# Editing a minibinder against a Mucorales RRM protein

The target is an RRM domain-containing protein from Mucorales fungi, possibly just one domain of it. The site spans a helix, the neighbouring strands and their loops.

Target sequence: MLKQAASKMARPRSTFFRVSQKIPTMEHAREVVRALRSQGELVEYKFMRCPETRQYLRYGFVVYKQPENAEKVLEQRFIKVPPGIFKTACEVKVETAGSRS

Starting minibinder, 77 residues: QRIKKMAKEALEIAVDNGGTRERTVERALKEEFYKFSDEFIKELASIAIKRLNEPESYETDFKKFYKDLKKLLKKFQ

Predicted starting complex, target first:
């Protein structure tokens, strides 16, 4: 008896990301996006900023197009940002939105 | 000067609120540039997303975006 492999149209999963370093400029944010995008196509993302200072808060939200890519990234937990504008080691931690505490 | 400030702000908004869905960027841009028509905002988002999808150095992306923004403003005079 074959079970239909239900790729039901599940809603893309929103995940939370944290950056291990300060994000001083828009160019740094673009490198973080590039690292996130290397794990799969993104539906959307948002970087949070302090409403008073307008500085990046080192976290945001990301939605992967394919839920399986989101699951893979959550299992790996960390994405390395290639060396470049971040002169020292930079990592992006990805977790479910409910695990923020 | 005024146009350069607008270009900087628009590009920053697109970088902060991007993705493959043009509507996400449009919504963010409409919040800042609410006095412009929806058609203008849609085209503004389109030229901004072009810079997100094929990123180069900031200076290069800004120059190209600024050039496109000037053309867009002239079109919607």
């Amino acid at each position: 008896m074959l079970k239909q492999a239900a790729s039901k149209m599940a809603r893309p999963r929103s995940t939370f990301f944290r950056v291990s370093q300060k994000i001083p400029t828009m160019e740094h944010a673009r490198e973080v996006v590039r690292a996130l995008r290397s794990q799969g196509e993104l539906v959307e993302y948002k970087f949070m900023r302090c409403p008073e200072t307008r500085q990046y808060l080192r976290y945001g939200f990301v939605v992967y197009k394919q839920p399986e890519n989101a699951e893979k990234v959550l299992e790996q937990r960390f994405i390395k940002v290639p060396p470049g504008i971040f002169k020292t080691a930079c990592e992006v931690k990805v977790e479910t939105a409910g695990s923020r505490s | 000067q005024r146009i350069k400030k607008m270009a900087k702000e628009a590009l920053e908004i697109a970088v902060d609120n991007g993705g493959t869905r043009e509507r996400t960027v449009e919504r963010a841009l409409k919040e800042e540039f609410y006095k412009f028509s929806d058609e203008f905002i849609k085209e503004l988002a389109s030229i901004a997303i072009k810079r997100l999808n094929e990123p180069e150095s900031y200076e290069t992306d800004f120059k190209k975006f600024y050039k496109d923004l000037k053309k867009l403003l002239k079109k919607f005079q």

All structures and binding outcomes here were computed, not measured.

## Round 1: E12→L

The binder's E12, in helix 1, lay against target M26 and formed a salt bridge with target R49. Following E12→L, the binder was predicted to bind less tightly. No reliable pose emerged. Leucine cannot pair with arginine's charge, which probably mattered.

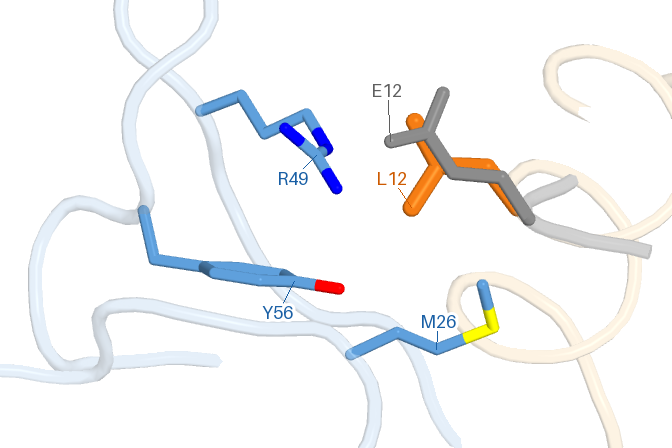
E12→L near target M26, R49 and Y56, with the old side chain gray, the new one orange and target residues blue. Only one of the repeated predictions is pictured each time, with dashes for its possible hydrogen bonds; the text goes by what most predictions agree on, which may be fewer bonds.

## Round 2: L11→F and N17→Y

L11, in helix 1, grazed target M26, while loop residue N17 brushed target Y45 and K46. Against the running best, this variant's predicted binding was judged worse. Its placement was uncertain, so neither new ring could be singled out.

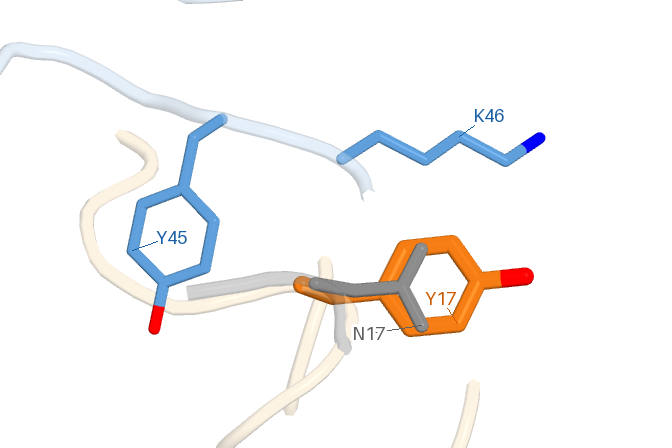
N17→Y beside target Y45 and K46.

## Round 3: V15→I

V15, in helix 1, rested on target M26 and R30 and made a backbone hydrogen bond to target Y45. With V15→I present, the modelled grip held about steady, and valine stayed. Isoleucine kept the same partners, so its extra carbon apparently reached nothing new. Elsewhere, binder R21 gained a salt bridge with target E44.

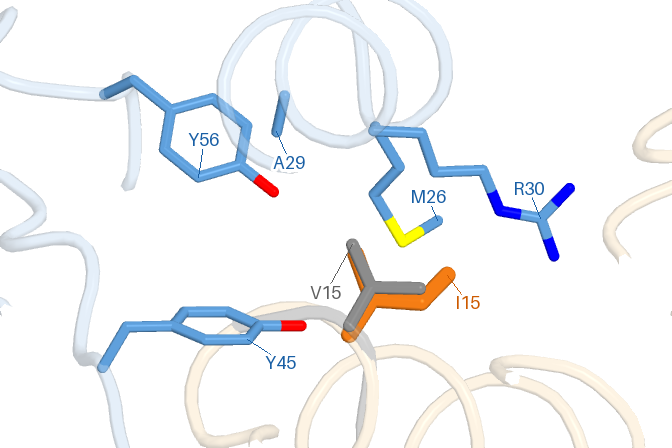
V15→I among target M26, A29, R30 and Y45.

## Round 4: G19→Q

Loop residue G19 skimmed the target from L42 to Y45. Under G19→Q, predicted affinity moved downward. The model found no dependable pose. A loop this close to a strand may need glycine's small size or backbone freedom.

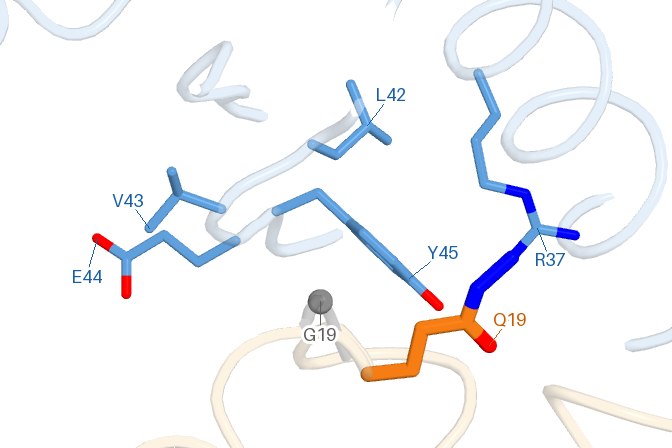
G19→Q alongside target L42, V43, E44 and Y45.

## Round 5: E12→K

The running best still had E12 touching target M26 and paired with R49. E12→K weakened predicted binding. The pose was again unresolved. Lysine could repel R49, but since neutral leucine also lost, removing the acid may have been enough.

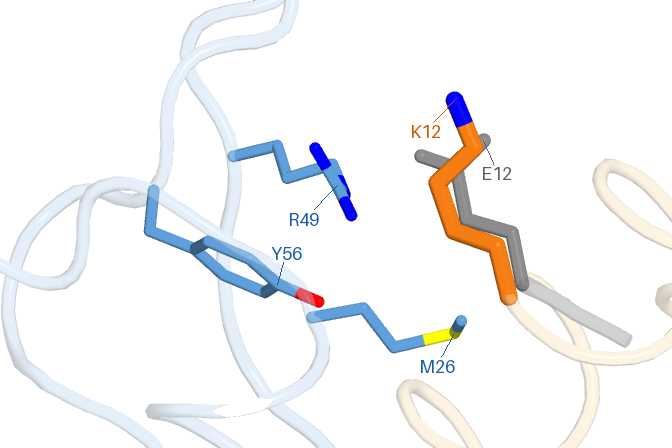
E12→K near target M26, R49 and Y56.

## Round 6: Y58→M

Y58, in helix 4, sat against target M26 and E27. Carrying Y58→M, the binder was predicted to bind better and became the running best. Methionine kept those partners and reached target R30, perhaps because a flexible chain fitted the helix surface better than a rigid ring. Binder E56 gained a backbone hydrogen bond to R30, while binder T20 lost a hydrogen bond to target L42.

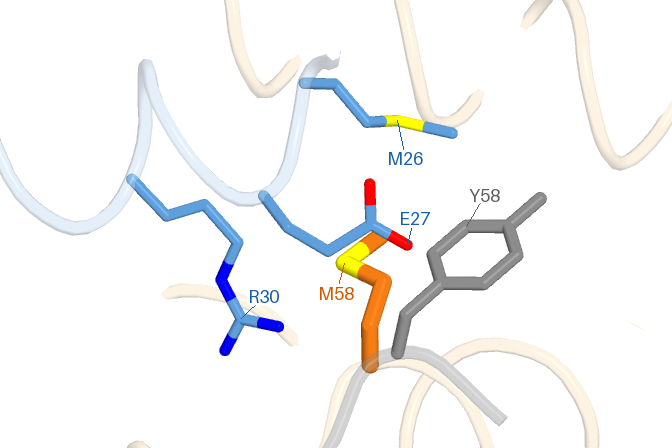
Y58→M against target M26, E27 and R30.

## Round 7: D16→N and R51→K

D16, in helix 1, shared a backbone hydrogen bond with target F47, formed a salt bridge with R49, and both leaned on and hydrogen-bonded to Y56. R51, in helix 3, only grazed target R30. Following these edits, the binder was expected to bind far less tightly.

N16 kept the F47 and Y56 contacts but lost the salt bridge, and K51 made no lasting contact. The missing charge was the likelier cause, though neither edit was tested alone.

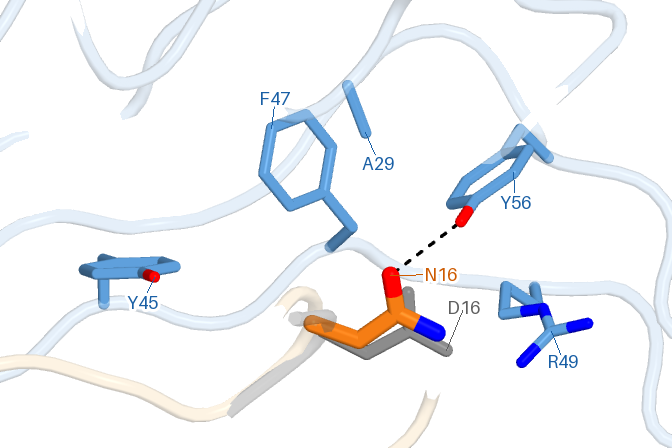
D16→N near target F47, R49 and Y56.

## Round 8: L11→W and V15→F

L11 now had no consistent target contact, and V15 still rested on target M26 and R30. This variant's predicted binding was judged better than the running best's, and both edits were carried forward.

W11 settled on M26. F15 kept valine's contacts, including the backbone bond to target Y45, and added A29 and F47. The rings plausibly buried more nonpolar surface, although the credit cannot be divided. The gain came despite binder T20 losing contacts with target E41 and L42.

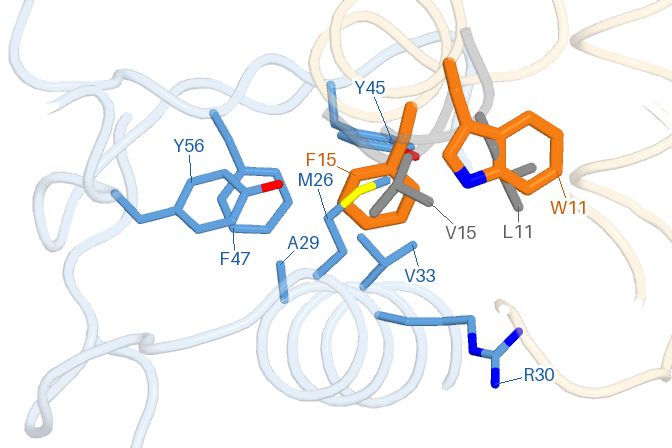
L11→W and V15→F around target M26, A29, R30, V33 and F47.

## Round 9: N17→D and G18→M

In the loop, N17 lightly touched target Y45 and K46, and G18 bonded to Y45 backbone to backbone. With both edits present, the modelled hold loosened sharply.

D17 lay against K46, and M18 kept the backbone bond while packing against Y45. However, binder T20 and T24 lost hydrogen bonds to target V43 and E44, respectively. Either edit may have shifted the loop along the strand.

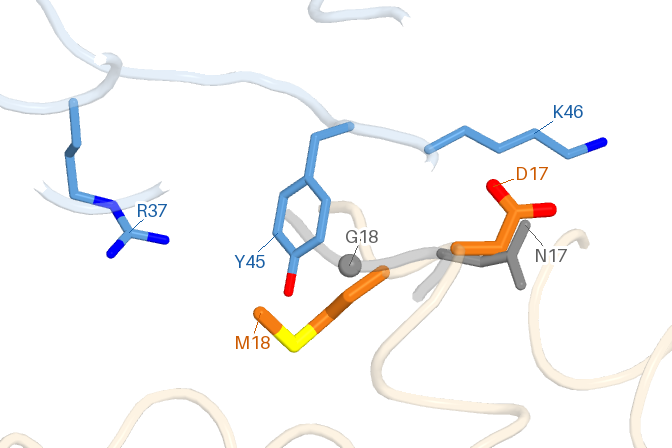
N17→D and G18→M by target Y45 and K46.

## Round 10: N17→Q

N17 still made only glancing contact with target Y45 and K46. Under N17→Q, computed affinity fell. Glutamine packed against K46, and binder E56 and D61 gained bonds to target R30, so the contacts did not explain the loss. Asparagine may favor the loop's shape, which would fit all the replacements tried here.

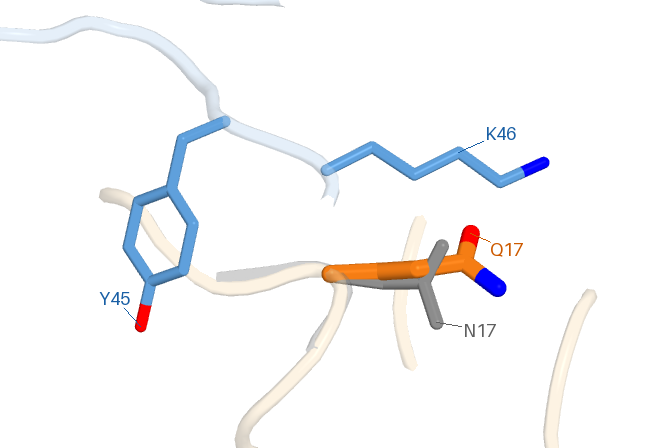
N17→Q next to target Y45 and K46.

## Round 11: D16→E and R21→Y

D16 engaged target F47, R49 and Y56. Loop residue R21 rested on target V43, near the like charge of target R11. Together, the edits greatly weakened predicted binding.

E16 kept the salt bridge and the Y56 hydrogen bond but lost the F47 backbone bond, while Y21 hardly reached V43. Binder G18, T20 and T24 also lost hydrogen bonds to the strand. A longer acid may have pushed the backbones apart, but tyrosine could have contributed too.

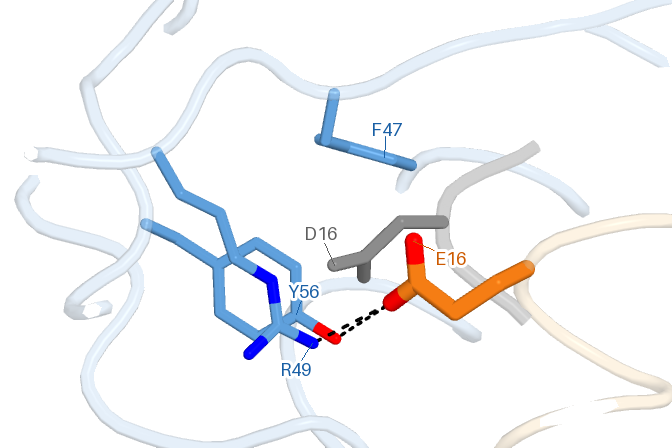
D16→E near target F47, R49 and Y56.

## Round 12: E12→Q and F15→Y

E12 lay against target R49, and F15 nestled among target M26, A29, R30 and F47. Carrying both edits, the binder was predicted to bind far worse than the running best. No trustworthy pose was found. Removing the acid again, or forcing a hydroxyl into a largely nonpolar patch, could each have been costly.

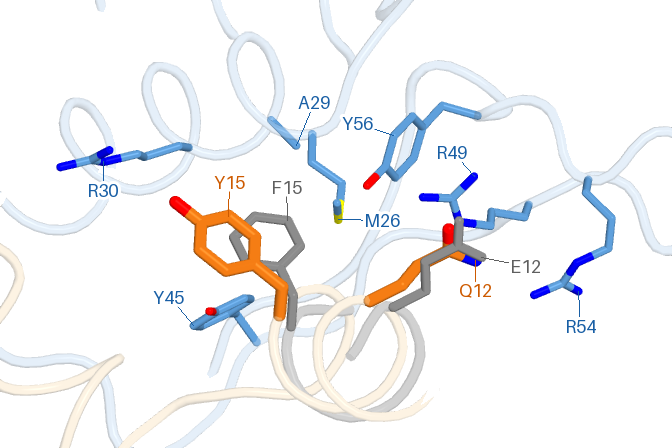
E12→Q and F15→Y near target M26, A29, R30 and R49.

## Round 13: T20→S

Loop residue T20 hydrogen-bonded to the backbone of target V43. Following T20→S, the binder was predicted to bind more tightly, making it the running best.

Serine bonded to the backbones of both L42 and V43. Binder R21 gained a backbone bond to V43 and a salt bridge with target E44, and T24, in helix 2, packed against E44. Dropping the methyl while keeping the hydroxyl probably let the loop lie closer to the strand.

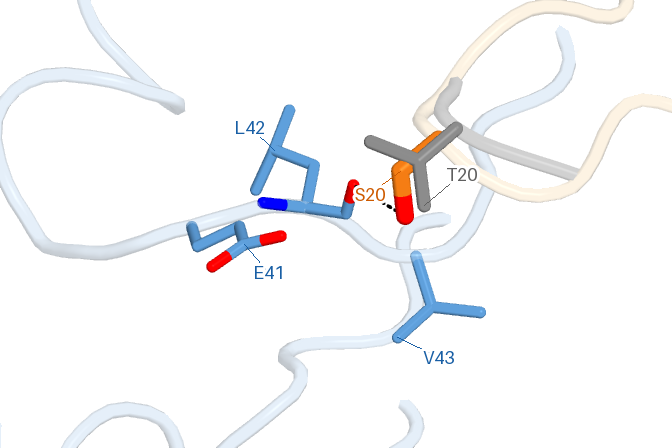
T20→S beside target E41, L42 and V43.

## Round 14: D16→R and D61→S

D16 still held target F47, R49 and Y56, while D61, in helix 4, just brushed target R30. This variant's predicted binding was judged far worse. It had no convincing pose. A bulky positive residue facing R49 was the obvious suspect, although D61→S was not separated from it.

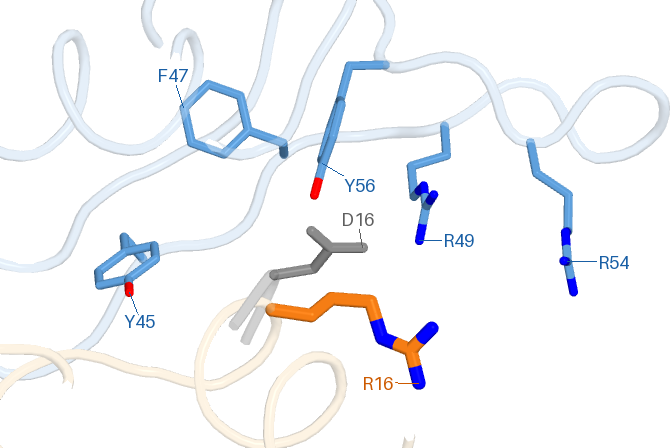
D16→R near target F47, R49, R54 and Y56.

## Round 15: Y34→F

Y34 sat in a binder loop with no persistent target contact. With Y34→F present, the predicted hold was essentially unchanged, and tyrosine stayed. Phenylalanine also remained off the interface, so the hydroxyl probably mattered little.

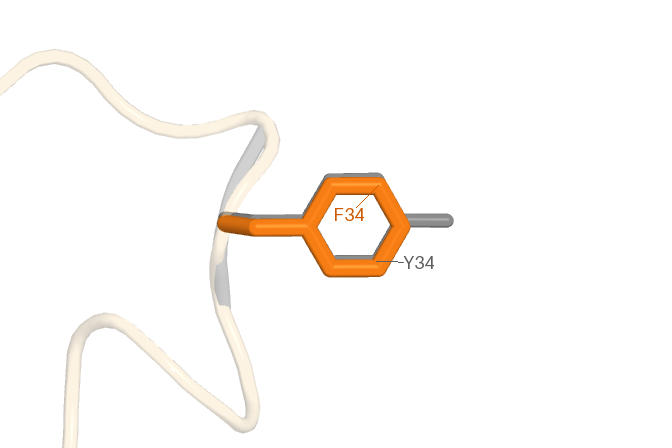
Y34→F, with no target residue close enough to draw.

## Round 16: R21→S

R21 packed against target V43, bonded to its backbone and formed a salt bridge with E44. Under R21→S, predicted affinity dropped. Serine kept only a faint touch on V43, and a new salt bridge between binder E12 and target R54 did not compensate. Arginine's length and charge likely both helped, consistent with tyrosine's poor contact here.

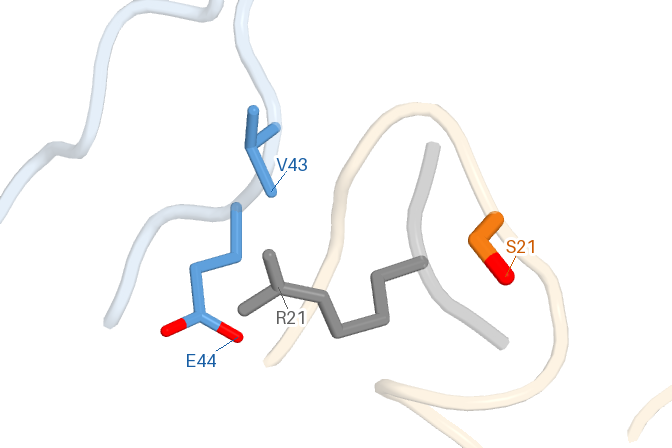
R21→S by target V43 and E44.

## Round 17: W11→Y and S20→H

W11 covered target M26, and S20 bonded to the backbones of target L42 and V43. The pair of edits markedly weakened predicted binding.

Y11 still touched M26. H20 kept a V43 backbone bond but lost L42, and binder R21 came away from V43. This suggested that histidine crowded the loop, though the smaller ring at 11 may also have cost something.

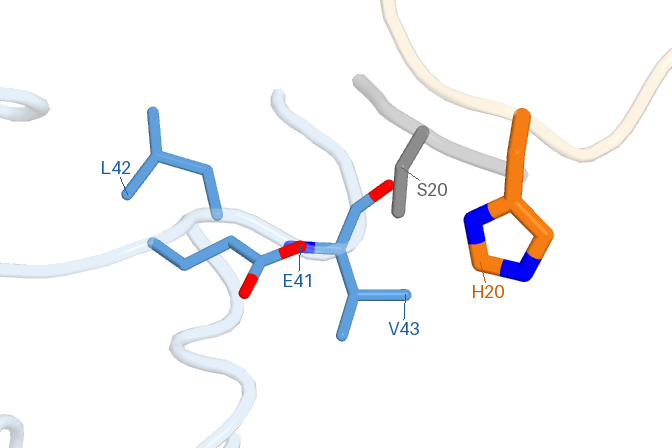
S20→H beside target E41, L42 and V43.

## What this target wants

The best design came from round 13 and carried L11→W, V15→F, T20→S and Y58→M. It was predicted to bind far better than the start, with a confidently modelled interface.

Final sequence: QRIKKMAKEAWEIAFDNGGSRERTVERALKEEFYKFSDEFIKELASIAIKRLNEPESMETDFKKFYKDLKKLLKKFQ

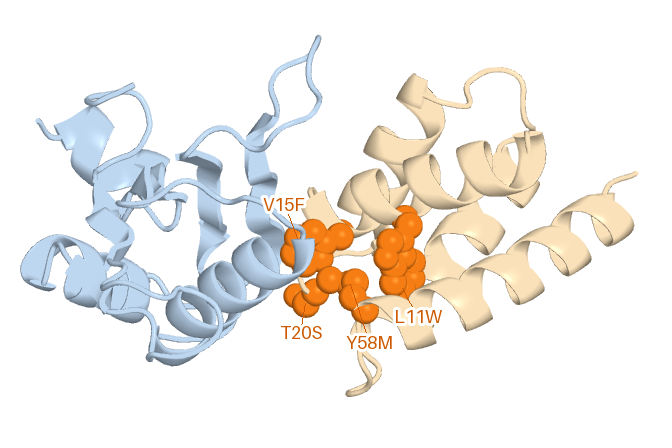
The final complex, with the target pale blue, the binder pale orange and side chains that differ from the start as orange spheres.

The predictions favor nonpolar cover for the target helix. Binder W11 and F15, which arrived together, shared M26, with F15 also reaching A29, R30 and V33. Flexible M58 spanned M26, E27 and R30.

Near target R49, they favor acids at binder positions 12 and 16. D16 combined a salt bridge with hydrogen bonds to target F47 and Y56, and every variant replacing either acid fared worse, though position 16 was never edited alone.

Along the target strand, they favor a compact loop that pairs backbone to backbone: N17, glycines at 18 and 19, and a small hydroxyl at 20, followed by R21 and T24 facing target E44. They argue against extra bulk at positions 17 to 20, shortening R21, or putting neutral or positive residues in place of the acids facing R49.